Researcher: The target is a gamma-glutamylcyclotransferase family protein from Phycisphaerales.

Target sequence: MKTRLFVYGTLKSDQSNHHRMAGQTFIGKARTTPDYRLFEVEGRFDSLGKYPALVKLPYPDVDGPGVSVEGEIWDVDQDCLAMLNAYEDLDSGEYVIKPISIMEIADSIKVYGYLYNWSVVGMRDSGQTWSL

Starting minibinder: SLSDIYTEEQIEKIRKLLEEAPDEALDYLIEKAIEMAKNNGYSDEETEELLKKVEEDFEYYANRFLKPPAV

The predicted pose of the binder on its target:
Amino acid sequence: MKTRLFVYGTLKSDQSNHHRMAGQTFIGKARTTPDYRLFEVEGRFDSLGKYPALVKLPYPDVDGPGVSVEGEIWDVDQDCLAMLNAYEDLDSGEYVIKPISIMEIADSIKVYGYLYNWSVVGMRDSGQTWSL
Amino acid sequence: SLSDIYTEEQIEKIRKLLEEAPDEALDYLIEKAIEMAKNNGYSDEETEELLKKVEEDFEYYANRFLKPPAV
């Protein structure tokens, strides 16, 4: 069984964590419907740097319109998905894996992504694309 | 919170240990929290509660330091 996964951070092609997608199938570049926002989480330590947080509107304490967030869709097998879910530390609840609405893809075709689940108050808006 | 338990010098060493030897960082945190608790007259129950909180906060931040979200 394969899962379609939308990635928007460092799992993307040519990004620092892309090696975790080894052996999986690239489907194509994609963007969300325009009801999402992308924020920049600041790591607690200098070496953590910054990392992206995708939310779907409406979201607590987020005002204003959404945007289409750019990313990639990959087909991942169940072993890869389990490893990615463990790497993202879903048990903490900071990210949750949920269906994502993608431009030009019918909602009946399920595409999943890691949505941020904590407060984004005070975070910088990253626009439509997160890059190193 | 870290400043409630640790001195600035200890906080800086914690940051360096997380980068260079993260498996040693928790031991240092626990050791210095015990020293602070003893120096401030904590009961055994207060010390136990402090160490539980230290471990909870440390594991969250250390996991994020060692494995930043990729998404």

Modeller: Every structure here is computed, and the effects on binding are predicted from those models rather than measured.

Researcher: What does E19K+L66E do to the binder?

Modeller: The modelled interaction is essentially unchanged. These mutations reverse a charge in helix 1 and replace a hydrophobic residue with an acid in helix 4. Neither version docks convincingly, so the starting design stays as the parent.

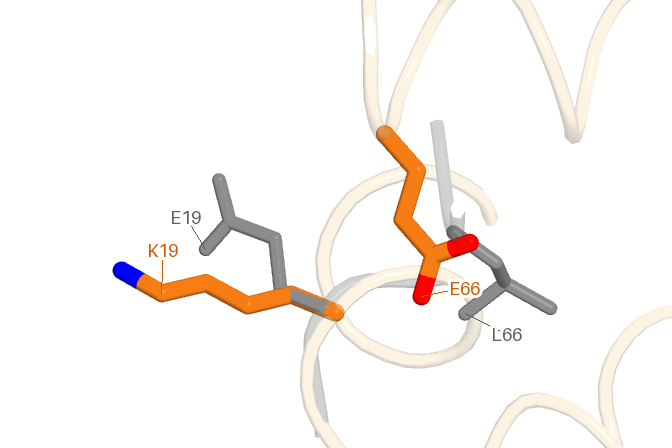
E19K+L66E, with the old binder overlaid on the new pose and no target residue near enough to draw; close-ups show old side chains in gray, new ones in orange and target residues in blue. Only one of the repeated predictions is pictured each time, with dashes for its possible hydrogen bonds; only those that persist from model to model count as bonds in the text.

Researcher: And Y60F+L66F, both in helix 4?

Modeller: By the model, it is about as likely to bind as before. Removing a hydroxyl and adding an aromatic ring still gives no reliable placement, and the parent stands.

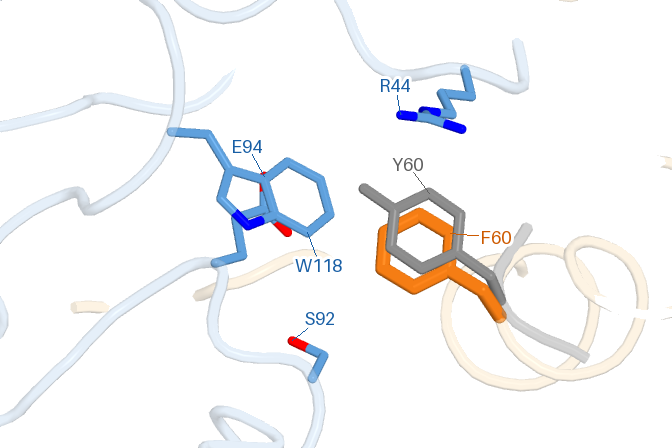
Y60F with target R44, S92, E94 and W118.

Researcher: What about Y28R+P69R?

Modeller: The modelled interaction gets much stronger, and this becomes the parent. A defined pose appears, with R28 in helix 2 lying against target R44 and F45. In the C-terminal tail, R69 rests on target Y51, E88 and Y95, hydrogen-bonds to the E88 backbone and forms salt bridges with D89 and E94. Arginine's long stem and charged tip plausibly suit that aromatic, acidic patch, though either mutation could be responsible.

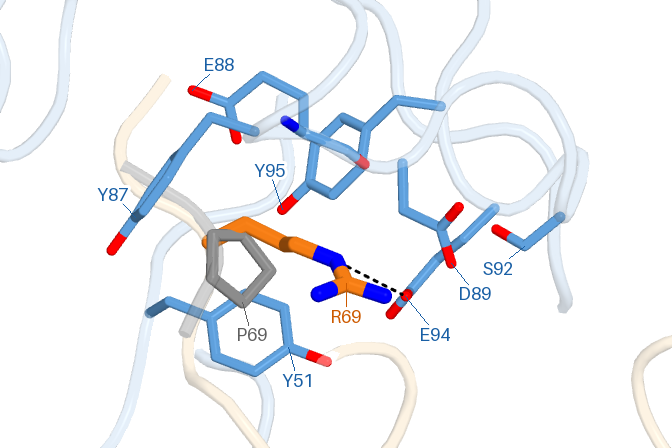
P69R with target Y51, E88, D89, E94 and Y95.

Researcher: How does E35F+P68K fare?

Modeller: It is far less likely to bind, by the model, and is dropped. F35 in helix 2 touches target W118, as the glutamate did. In the tail, P68 sat against target L48 and Y51, whereas lysine meets G49, K50 and Y51. Binder R69 also loses its hydrogen bond, so the rigid proline may have been holding the tail in position.

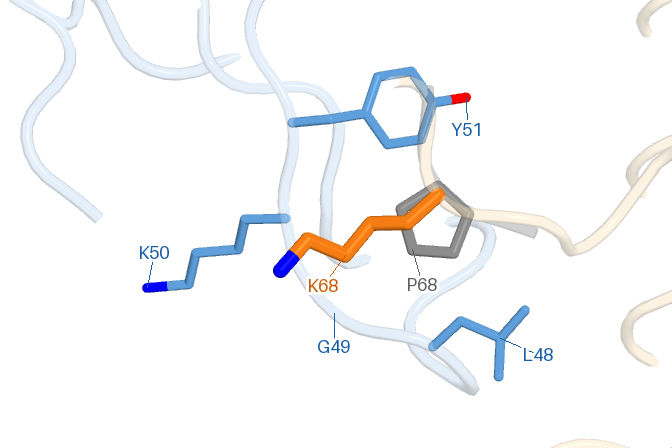
P68K with target L48, G49, K50 and Y51.

Researcher: What happens with A21K+E48K?

Modeller: The modelled interaction weakens sharply, so we keep the parent. K21, in the loop after helix 1, reaches target F45, which alanine did not. Binder position 48, in helix 3, makes no lasting target contact either way. The contacts don't explain the loss.

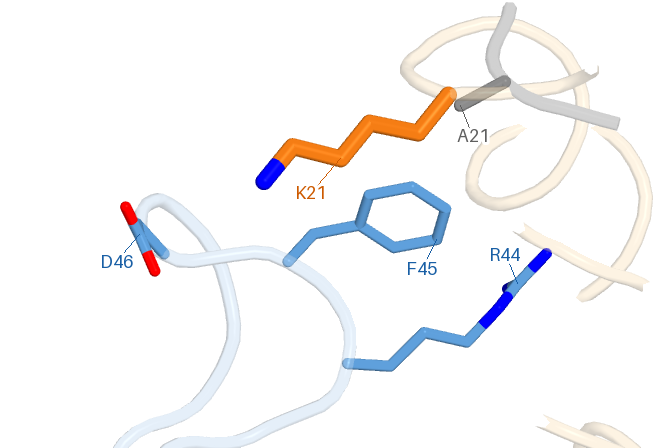
A21K with target R44, F45 and D46, the old binder overlaid on the new pose.

Researcher: And Y6F+E35D?

Modeller: This pair gives a weaker modelled interaction and is set aside. D35 keeps target W118 and gains a salt bridge to R44. However, binder Y6, in the N-terminal loop, lay against target Y87, and both F6 and its neighbour I5 lose that contact. The missing hydroxyl may matter, although the shorter acid could also contribute.

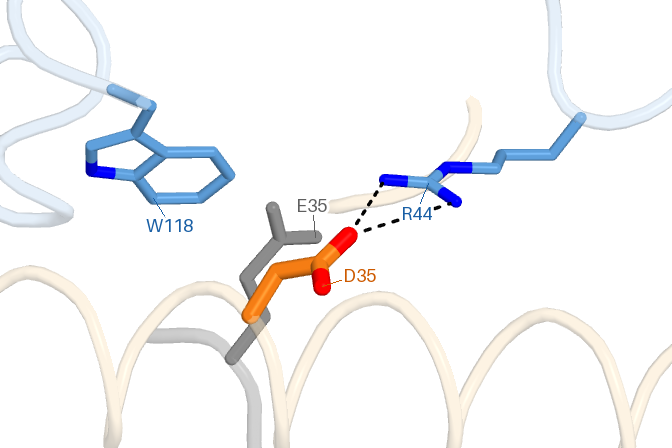
E35D with target R44 and W118.

Researcher: What does K32M+P68K give?

Modeller: The model makes binding much less likely, and the parent stays. No dependable pose remains. Methionine cannot make the salt bridge that K32, in helix 2, had with target E94, and the proline's fit against target L48 and Y51 is gone. P68K has now featured in two large losses, though never alone.

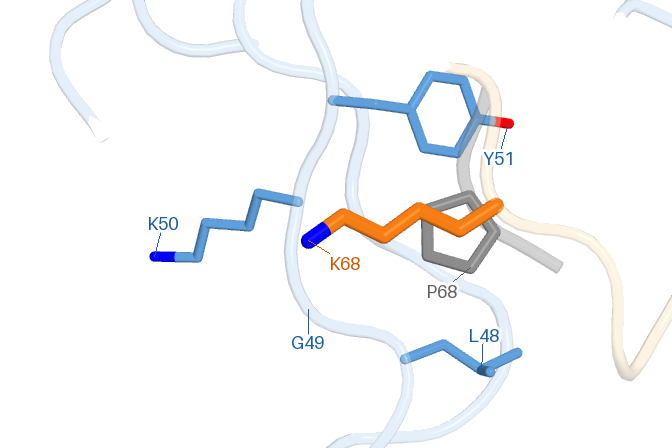
P68K with target L48, G49, K50 and Y51.

Researcher: How about Q10E+A21K?

Modeller: The modelled interaction is far weaker, and neither mutation is kept. Q10 in helix 1 hydrogen-bonded to target R20 and Y87, while A21 had no regular partner. The variant's placement is too uncertain to interpret. A21K is a suspect, since its earlier pairing also fared badly.

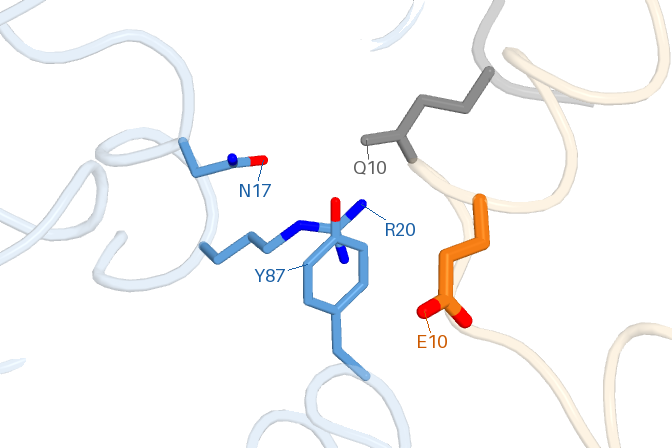
Q10E with target N17, R20 and Y87, the variant overlaid on the parent's pose.

Researcher: What of E35R+M36Q in helix 2?

Modeller: Binding becomes much less likely, by the model, so the parent holds. Both original residues touched target W118, with M36 also against S92, and the variant has no settled pose. Arginine may be repelled by nearby target R44, and polar glutamine may cover the tryptophan less well than methionine.

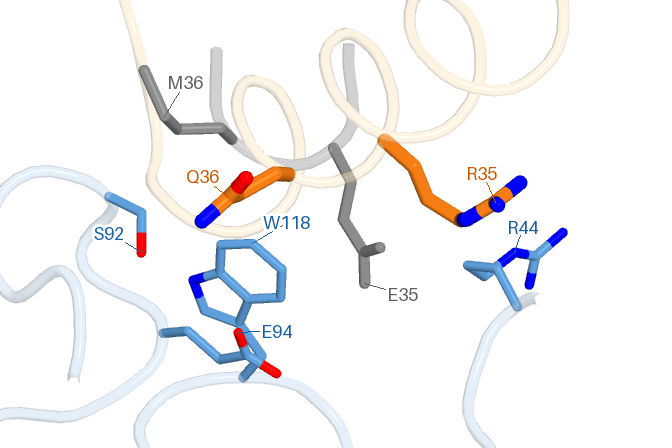
E35R+M36Q with target R44, S92, E94 and W118, the variant overlaid on the parent's pose.

Researcher: And Q10E+E20K?

Modeller: The modelled interaction gets stronger, making this the new parent. E10 trades the glutamine's hydrogen bonds for a salt bridge with target R20, a natural partner for an acid. Binder position 20, also in helix 1, stays off the target before and after. The bridge is a plausible cause, though K20 could act indirectly. Q10E's earlier loss therefore seems to have depended on its pairing with A21K.

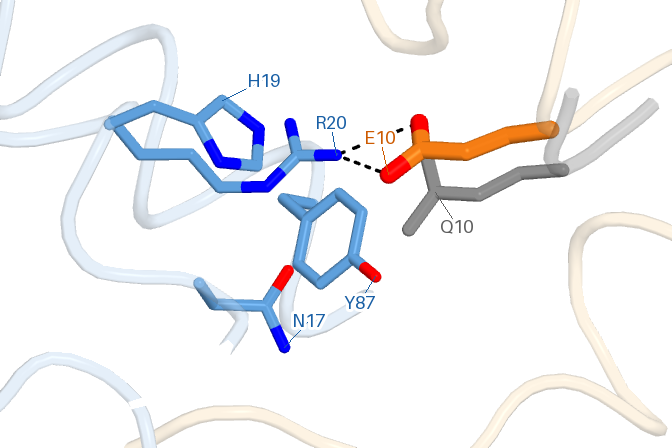
Q10E with target N17, H19, R20 and Y87.

Researcher: What does A25V+R69M do?

Modeller: It is more likely to bind, by the model, and both mutations carry forward. V25 in helix 2 offers more hydrophobic surface to target F45, which alanine already touched. M69 gives up arginine's salt bridges and hydrogen bond but stays against target Y51, E88 and Y95, suggesting that this site needs packing more than charge. Elsewhere, binder E31 gains a salt bridge to target R44, and binder N39 and N40 hydrogen-bond to the target's S119 backbone and W118, respectively. Binder P68 loses touch with target G49.

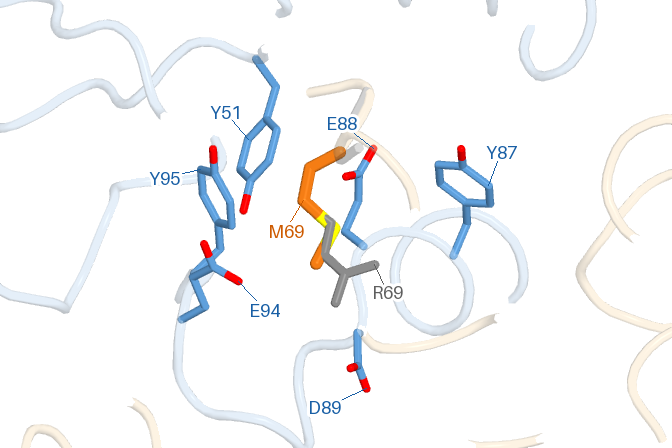
R69M with target Y51, E88, D89, E94 and Y95.

Researcher: How does K13R+E24K compare?

Modeller: The modelled interaction becomes much weaker, and the pair is discarded. R13 in helix 1 keeps the lysine's hydrogen bond to the target's S47 backbone and its contact with L48. K24 in helix 2 still touches target F45. Binder I14 and K32 slip away from target L48 and R44, respectively, which hints at a shifted fit without identifying the cause.

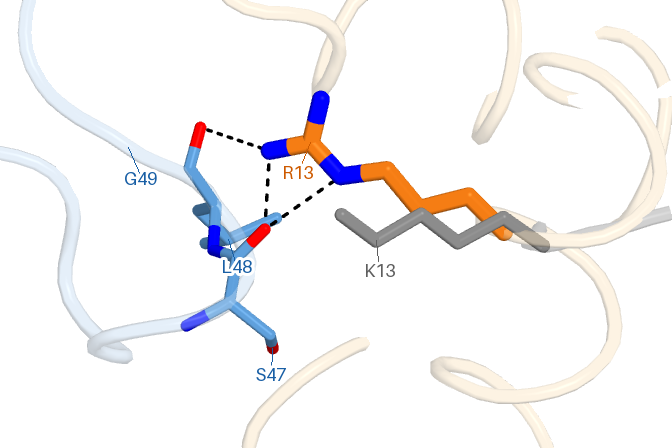
K13R with target S47, L48 and G49.

Researcher: What about E35R+L66D?

Modeller: By the model it is far less likely to bind, leaving the parent in place. The variant no longer docks reliably. E35 had a salt bridge with target R44, so arginine would exchange attraction for repulsion. L66 in helix 4 lay against target R44 and F45, and a short, charged aspartate is probably a poor substitute beside that ring.

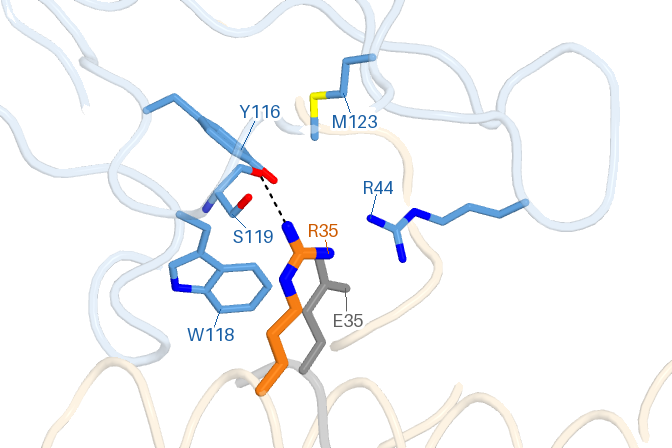
E35R with target R44, Y116, W118, S119 and M123.

Researcher: And K32Q+M69L?

Modeller: The modelled interaction weakens, so we retain the parent. Q32 replaces an awkward like-charge approach to target R44 with a hydrogen bond, but forfeits the salt bridge to E94. L69 touches the same target residues as methionine. Binder R28 gains a hydrogen bond, while K13 and N39 lose theirs and I14 leaves target L48. The lost bridge or leucine's branched shape could be responsible.

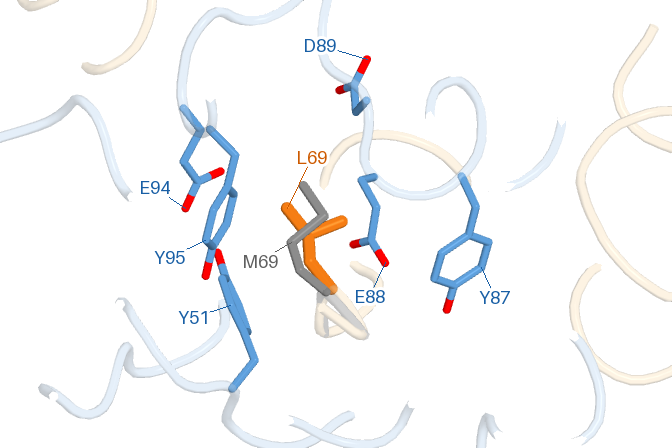
M69L with target Y51, E88, D89, E94 and Y95.

Researcher: What comes of M36F+K67N?

Modeller: The modelled interaction is much weaker, and neither mutation stays. M36 fitted against target S92 and W118, but F36 only grazes W118. In the tail, K67 lay along target Y87 and hydrogen-bonded to its backbone, whereas the shorter asparagine hardly reaches it. Binder K32 also loses target E94 and W118. Both sites appear to suit long, flexible side chains.

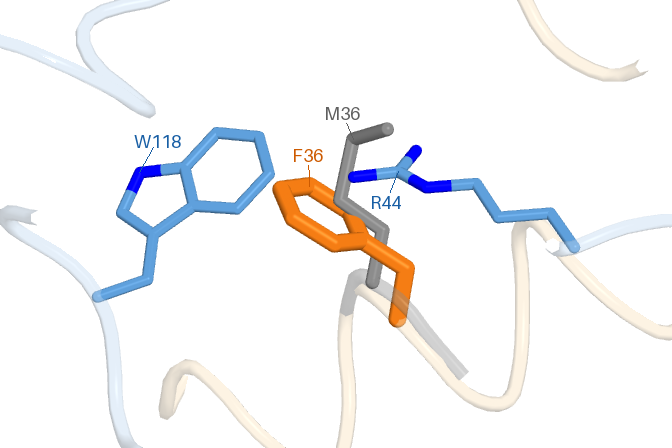
M36F with target R44 and W118, the old binder overlaid on the new pose.

Researcher: How does E24R+M69S turn out?

Modeller: It is much less likely to bind, by the model, and is not adopted. R24 still touches target F45, while S69 keeps target Y51 and Y95 but loses E88. Binder E10 gains a hydrogen bond to target Y87, but the polar links from binder E31, N39 and N40 disappear. Serine may underfill its site, although a positive charge at binder position 24 has now accompanied two large losses.

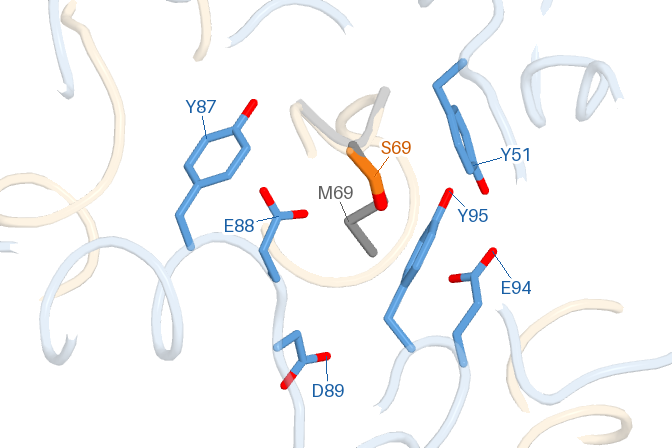
M69S with target Y51, E88, D89, E94 and Y95.

Researcher: Which design is best overall?

Modeller: The one carrying Q10E+E20K+A25V+Y28R+P69M. It has a confidently predicted interface and is far more likely to bind than the start, by the model.

Final sequence: SLSDIYTEEEIEKIRKLLEKAPDEVLDRLIEKAIEMAKNNGYSDEETEELLKKVEEDFEYYANRFLKPMAV

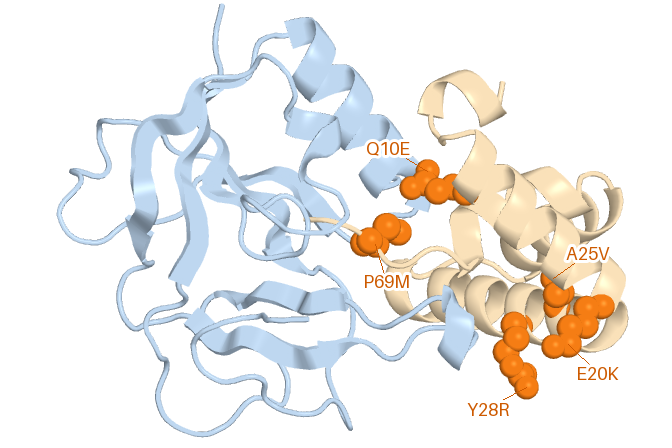
The final complex, with the target pale blue, the binder pale orange and side chains that differ from the start as orange spheres.

Researcher: What does this target want from a binder?

Modeller: The predictions favor nonpolar cover for target F45 and L48, supplied by binder I14, L17, V25 and L66, alongside the long side chains of K13 and R28. They favor acids at binder positions 10, 31 and 35, facing target R20 and R44, and lysine at 32, facing target E94. Target W118 suits flexible M36, with N39 and N40 adding hydrogen bonds around it.

Binder I5, Y6 and K67 lie against target Y87. The tail does best with proline at 68 and a long, unbranched side chain at 69, against target Y51 and Y95. Binder A70 and V71 add backbone hydrogen bonds to target T10, Y8 and E88.

The predictions argue against positive charges at binder positions 21, 24, 35 and 68, glutamine or phenylalanine at 36, and short polar residues at 66, 67 and 69. Since every trial paired two mutations, these preferences for individual positions remain inferences.